Biochemist: The target is the manganese transport regulator from Bacillota: MKIGESKEDYLEAAYVLKRQKGYVRNSMLSDYLNYSKASVSVAVRGLLADGYVIKDRYGSIELTEEGRKIAKKIYARHVLLEEFLRRIGVSSETANHDACRMEHTISEESYKKIQELVRKMKEENTLNEEMKLTN

The starting design is an 86-residue minibinder: SLRRRLREAIDRRLGQSFVRLLDEDDDVLDAFFDVYFALKRELEAVASSGSGGADEAAQLRRIWRRLNAAERAAERLARRQQRRRQ

Predicted starting complex, target first:
Amino acid sequence: MKIGESKEDYLEAAYVLKRQKGYVRNSMLSDYLNYSKASVSVAVRGLLADGYVIKDRYGSIELTEEGRKIAKKIYARHVLLEEFLRRIGVSSETANHDACRMEHTISEESYKKIQELVRKMKEENTLNEEMKLTN
Amino acid sequence: SLRRRLREAIDRRLGQSFVRLLDEDDDVLDAFFDVYFALKRELEAVASSGSGGADEAAQLRRIWRRLNAAERAAERLARRQQRRRQ
């Protein structure tokens, strides 16, 4: 059975927050995901039981190797889908929002085809044009 | 604002460089992500510090130069991998 969308959200959030802040706490997950503290507490206990996270002595959350694999996969999907959407003209804010929704539900087949398309598009662009587009 | 444009540039170049490095090992991707996340942390620190004027501008330009260097490094890695697989 595929790990649920909610668990994927938590693992991705932990991955991002660890890299952005250096540590991860339940309150940070609650704020980041806009989920209630009660829901976060229940979800974190489930992730602990499933072996996707551990807690240190100070209550900080760390990803296990298994949890990190899932988190990296979902984060990689987010980055690619956001880049694809930007290249077809979607604004950065909307691209980020839509990538967050797509990353959990898109099939591996569709994701791989989008990946192939984006690689072809980037190979046709030059760095000089990218530099001209950054002000 | 310059800070907003730089934040957008970091995110955009992260996505572009990720596409170039899709065939790399996880360790290479992790090192690449670490660089971009470090730049984002530094940018947020500049935004929250309240420093202004020339000092802020110098910090932002330093972040910009490091962003360009990271992108060039990603390009070199991608070209090297293509040659090894030919």
């Amino acid at each position: 059975m595929k790990i649920g969308e909610s668990k994927e959200d938590y693992l991705e959030a932990a991955y991002v927050l660890k890299r952005q802040k250096g540590y991860v706490r339940n309150s940070m997950l609650s704020d980041y995901l806009n989920y209630s503290k009660a829901s976060v507490s229940v979800a974190v206990r489930g992730l602990l039981a499933d072996g996707y996270v551990i807690k240190d002595r100070y209550g900080s959350i760390e990803l296990t190797e298994e949890g990190r694999k899932i988190a990296k996969k979902i984060y990689a999907r987010h980055v690619l889908l956001e880049e694809f959407l930007r290249r077809i003209g979607v604004s950065s804010e909307t691209a980020n929002h839509d990538a967050c929704r797509m990353e959990h539900t898109i099939s591996e087949e569709s994701y791989k085809k989008i990946q192939e398309l984006v690689r072809k598009m980037k190979e046709e662009n030059t760095l000089n044009e990218e530099m001209k587009l950054t002000n | 604002s310059l800070r907003r444009r730089l934040r957008e540039a970091i995110d955009r170049r992260l996505g572009q460089s990720f596409v170039r490095l899709l065939d790399e090992d996880d360790d290479v991707l992790d090192a690449f992500f670490d660089v971009y996340f470090a730049l984002k942390r530094e940018l947020e620190a500049v935004a929250s510090s309240g420093s202004g004027g020339a000092d802020e501008a110098a910090q932002l330009r330093r972040i910009w130069r490091r962003l360009n260097a990271a992108e060039r490094a990603a390009e070199r890695l991608a070209r090297r991998q293509q040659r090894r697989r030919q």

Where do they meet?

Structural biologist: On a helical face of the target. Binder helix 1 lays L14, F18, V19 and L22 across a patch including target V79, L80 and V118. Helix 2 sets F33 and F37 against target Y75, while binder acids pair with target R19, K72 and R119. All structures and binding effects here are computed, not measured.

Biochemist: What does R13S do to the binder?

Structural biologist: It is predicted to boost binding, and is kept. Neither side chain at this helix 1 position holds a target contact, so the effect seems indirect. Binder Q16 gains a hydrogen bond to the target's E124 backbone and binder F37 reaches target Y15 and V16, though binder D30 loses its bond to target R19.

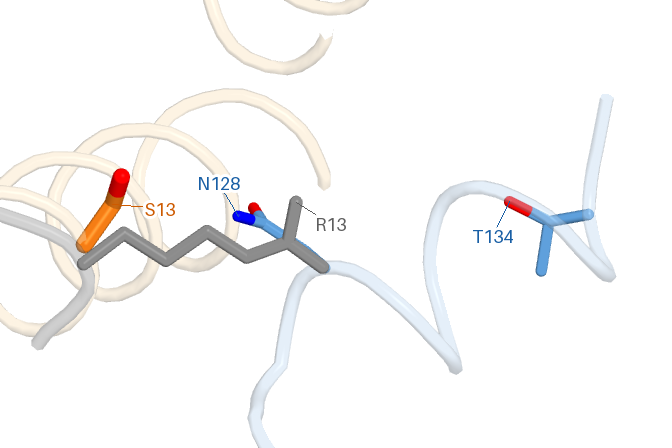
R13S near target N128 and T134, with the old side chain gray, the new orange and target residues blue. In every panel, a dashed line is a polar contact in that particular model; the text goes by what most predictions agree on, which may be fewer bonds.

Biochemist: And adding R20Y+D23K+W64F?

Structural biologist: Predicted binding is much weaker, and the pose shifts. Binder R20 in helix 1 and D23 in the following loop lose salt bridges to target E123 and R119, although Y20 meets target K122. In helix 3, the smaller F64 gives up tryptophan's packing against target M131 and K132. Any of these losses could matter.

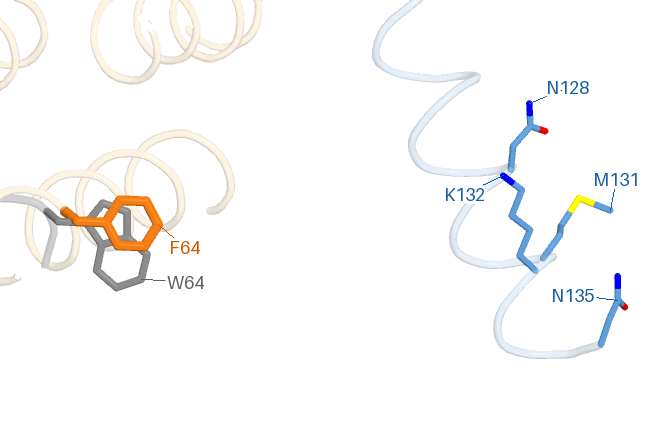
W64F beside target M131 and K132.

Biochemist: What about L2R+R5E+W64Y?

Structural biologist: Predicted affinity decreases sharply. Early in helix 1, arginine loses leucine's hydrophobic contact with target M131, which position 5 only grazes either way. Binder Y64 moves to target L127, and in the shifted pose binder L14 and F18 leave target V79 and L80.

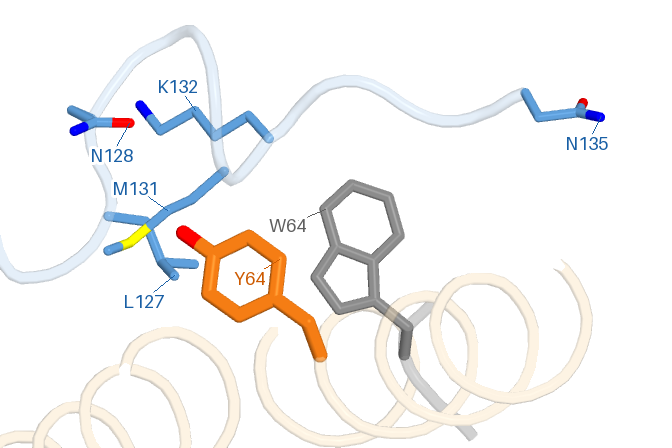
W64Y near target L127, M131 and K132.

Biochemist: How does D11S fare?

Structural biologist: Predicted binding is essentially unchanged, so R13S alone remains the best design so far. Both side chains merely brush target R86 from helix 1, suggesting a peripheral position. Binder E44 also loses its salt bridge to target K21.

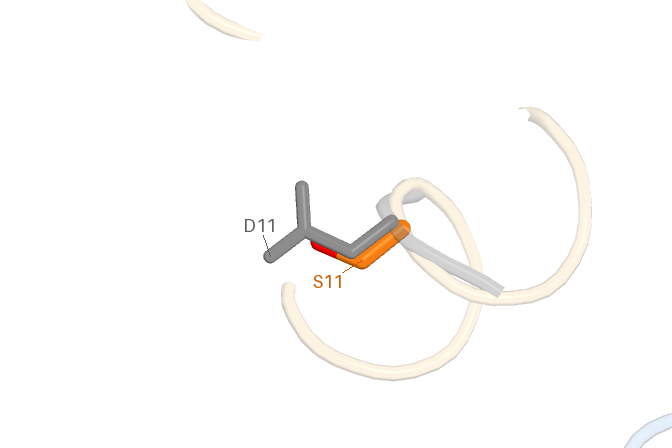
D11S, with no target residue close enough to draw.

Biochemist: What happens with V19W+F37Q+R41L?

Structural biologist: This mutant is predicted to diminish binding greatly, and cannot be placed reliably. Binder V19 fits against target E83, V118 and R119, where tryptophan may be too large. In helix 2, the edits remove an aromatic ring spanning target Y15, V16, R19, Q20 and Y75, and an arginine resting on target Q20.

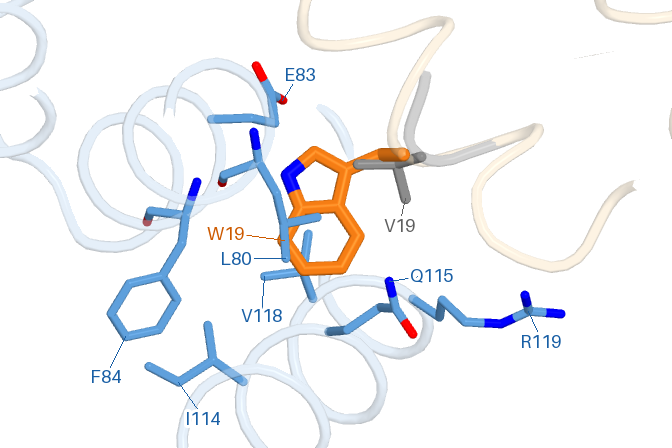
V19W overlaid on the earlier pose, near target E83, V118 and R119.

Biochemist: And V19F+R20K+K40N?

Structural biologist: Predicted binding is far weaker, with no dependable pose. Phenylalanine may crowd valine's site, and lysine may not preserve arginine's bridge to target E123. Binder K40, in helix 2, has only a glancing contact with target Q20 to lose.

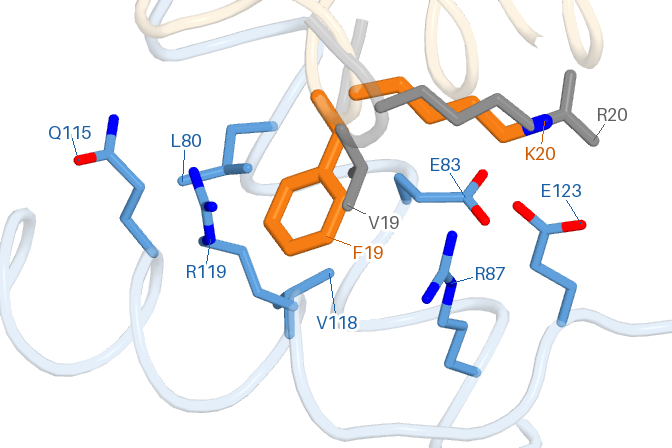
V19F and R20K overlaid on the earlier pose, near target V118, R119 and E123.

Biochemist: What of R20K+F33I+E44Y?

Structural biologist: Predicted affinity decreases steeply. Despite keeping the charge, binder K20 loses the bridge to target E123. In helix 2, I33 scarcely reaches target Y75, phenylalanine's aromatic partner, and Y44 replaces a salt bridge to target K21 with packing. Shape may matter as much as chemical class.

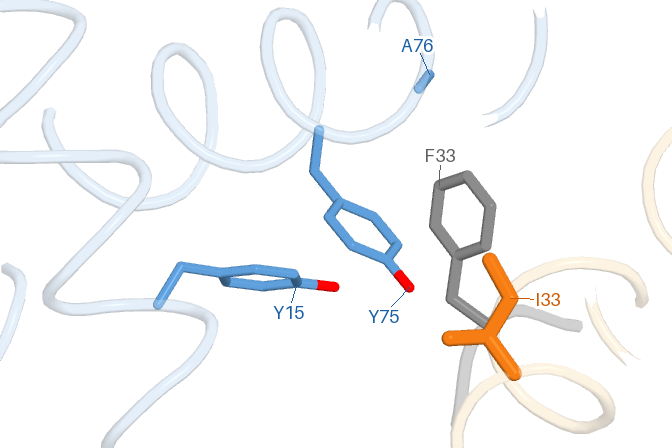
F33I beside target Y15, Y75 and A76.

Biochemist: How about L2D+L6E+D11P?

Structural biologist: Predicted binding is much weaker, and the placement is uncertain. Two leucines near target M131 become acids, poor partners for methionine. Since position 11 tolerates serine, any harm from proline may come from disrupting helix 1.

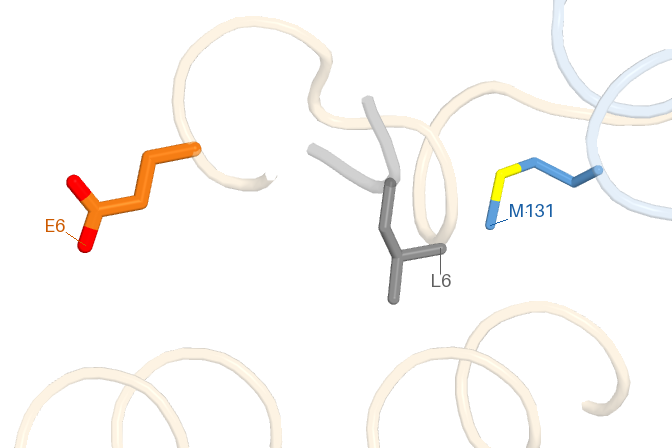
L6E overlaid on the earlier pose, near target M131.

Biochemist: What does E8I+Q16H+F37L give?

Structural biologist: A large decrease in predicted affinity, without a trustworthy pose. Binder E8, in helix 1, has no lasting target contact. Likelier causes are histidine missing glutamine's bond to the target's E124 backbone, or leucine covering less of phenylalanine's broad site.

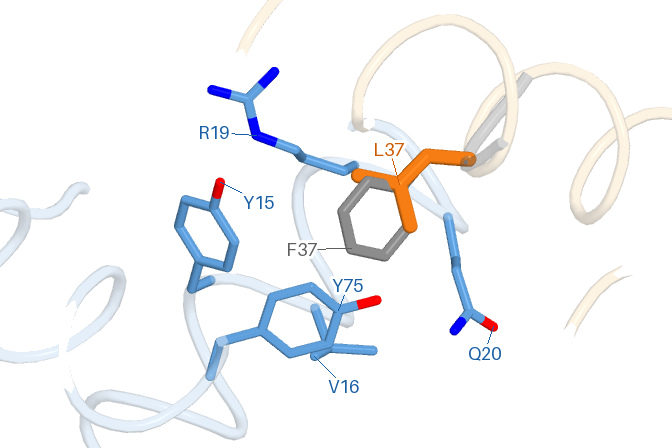
F37L overlaid on the earlier pose, among target Y15, V16, R19, Q20 and Y75.

Biochemist: And R12F+V19W+F37Y?

Structural biologist: These are predicted to diminish binding severely, leaving the new contacts unknown. Removing helix 1's R12 could ease repulsion from target R86, but the mutant also enlarges binder V19 and adds a hydroxyl to the well-surrounded F37. Their separate effects are unresolved.

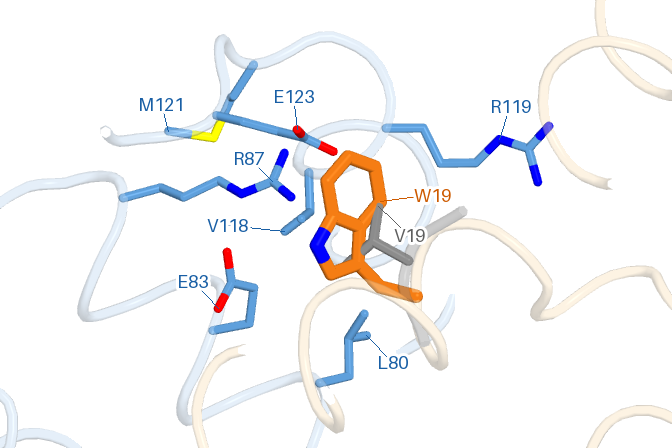
V19W overlaid on the earlier pose, near target L80, V118 and R119.

Biochemist: What about Q16S?

Structural biologist: Predicted binding is far weaker, and no convincing pose emerges. Serine is probably too short to reach from helix 1 to the target's E124 backbone, suggesting that glutamine's hydrogen bond matters in this design.

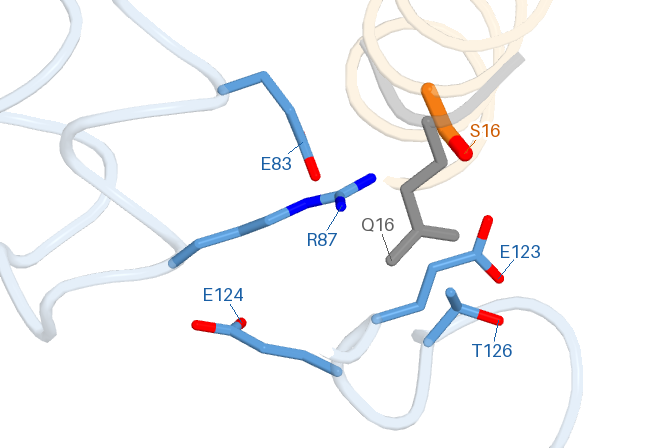
Q16S overlaid on the earlier pose, near target E83 and E124.

Biochemist: How does L14M+L22P+W64R do?

Structural biologist: Predicted affinity decreases greatly, with the pose unsettled. All three alter hydrophobic contacts: binder L14 with target V79, L22 with target L80, Q115 and R119, and W64 with target M131 and K132. Proline may also distort the end of helix 1.

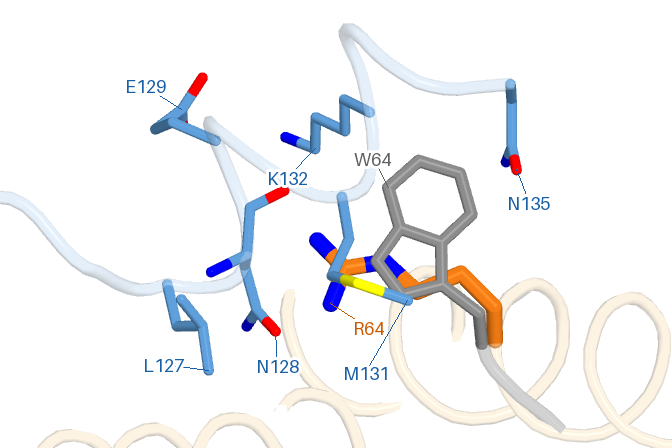
W64R overlaid on the earlier pose, near target M131 and K132.

Biochemist: And Q16S+F18Y+L29I?

Structural biologist: Predicted binding is stronger, and all three join R13S in the best design so far. Binder S16 trades the bond to target E124 for light contact with target E83, R87 and K122. Binder Y18 keeps phenylalanine's place on target A76, V79 and L80, while position 29, in helix 2, still has no stable target partner. Binder W64 leaves target M131. Since Q16S alone fares badly, one or both companions apparently change its effect, but the contacts don't show how.

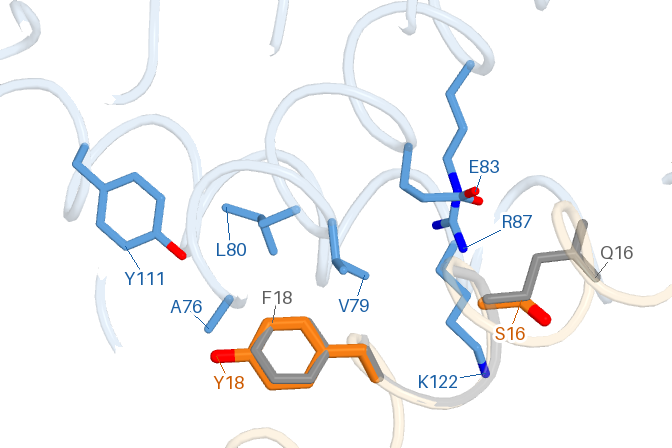
F18Y and Q16S near target A76, V79, L80 and K122.

Biochemist: From there, what does S16Y+D26W+D30G do?

Structural biologist: It is predicted to diminish binding markedly, with no reliable placement. Glycine removes binder D30's salt bridge to target K72 and may loosen helix 2. The other edits put bulky rings where small residues skim the target, position 16 near target E83 and position 26 near target K72.

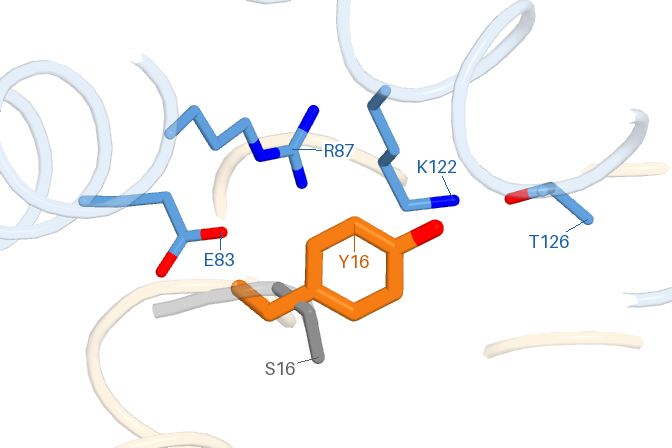
S16Y overlaid on the earlier pose, near target E83, R87 and K122.

Biochemist: What about Y18M+D23E+F33L?

Structural biologist: Predicted binding is much weaker, and the pose is doubtful. The binder loses aromatic rings that cover target Y75, A76, V79 and L80, and the replacements may fill that surface poorly. In the loop, the longer glutamate could misalign the bridge to target R119.

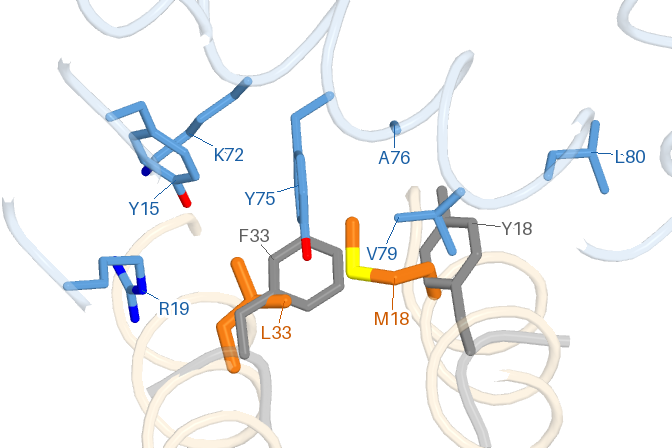
F33L and Y18M near target Y75, A76, V79 and L80.

Biochemist: And D11S+R20D+A78G?

Structural biologist: Predicted affinity increases, and all three are carried forward. In the preceding design, binder R20 lies against target K122, positive beside positive; aspartate turns that into a salt bridge. Binder S16 also gains hydrogen bonds to that lysine, and binder Q82 meets target E123. Binder S11 just brushes target R86, and position 78 in helix 3 holds no contact either way. Charge reversal is the plausible explanation, though no mutant isolates it.

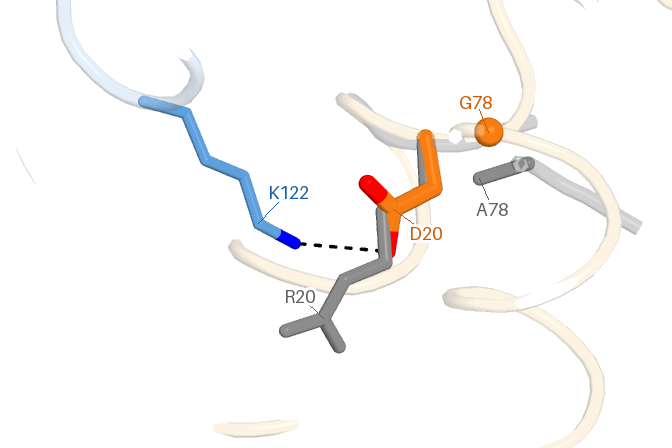
R20D and A78G, with target K122.

Biochemist: What does R12H+G15A+R41Q do?

Structural biologist: Predicted binding is far weaker. In helix 1, H12 and A15 turn faint contacts with target E83 into packing, with a hydrogen bond from histidine. However, binder Q41 loses arginine's bond to the target's R19 backbone, binder V19 leaves target V118, and S16's backbone bond to target K122 and Q82's contact with target E123 disappear. Glutamine may be too short, or alanine's methyl may nudge the helix away.

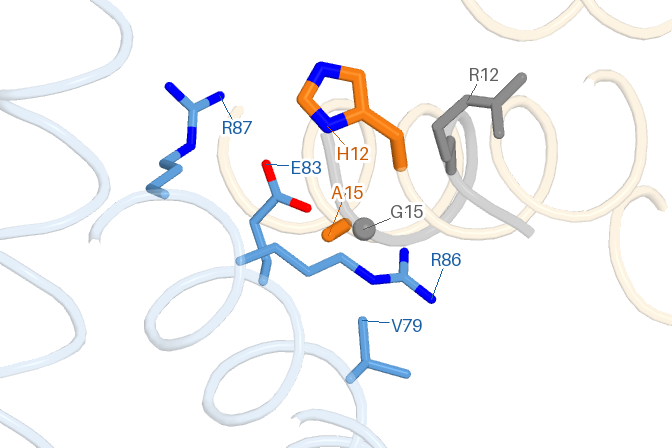
R12H and G15A near target V79, E83, R86 and R87.

Biochemist: Which design is best overall?

Structural biologist: The one carrying D11S+R13S+Q16S+F18Y+R20D+L29I+A78G. Its predicted binding is far stronger than the starting design's, with a confidently modelled interface: SLRRRLREAISRSLGSSYVDLLDEDDDVIDAFFDVYFALKRELEAVASSGSGGADEAAQLRRIWRRLNAAERAAERLGRRQQRRRQ

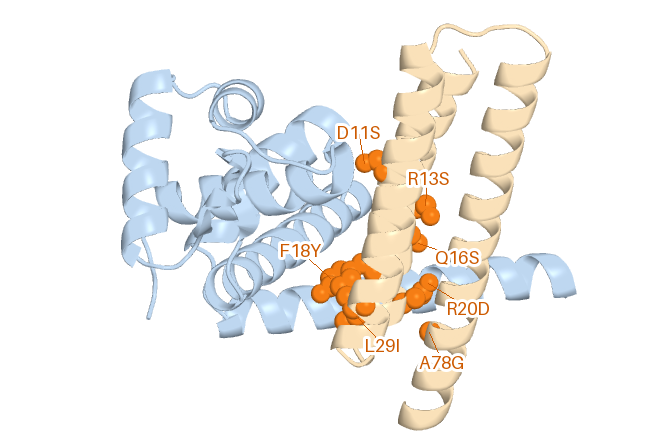
The final complex, with the target pale blue, the binder pale orange and side chains changed from the start as orange spheres.

Biochemist: So what does this target want from a binder?

Structural biologist: The predictions favor a hydrophobic center: aromatic rings at binder positions 18, 33 and 37, covering the target from L80 and Y75 across to Y15, with leucines at 14 and 22 and a compact valine at 19. Around it, they favor acids at binder positions 20, 30 and 34, facing target K122, K72 and R19, and an arginine at 41 that reaches the target backbone. Binder position 16 suits a hydrogen-bonding residue, with serine favored only alongside other edits.

They disfavor bulk at binder position 19, loss of the aromatic rings, prolines in helix 1 and removal of the acid at 30. Those warnings come from combined edits, so each remains an inference.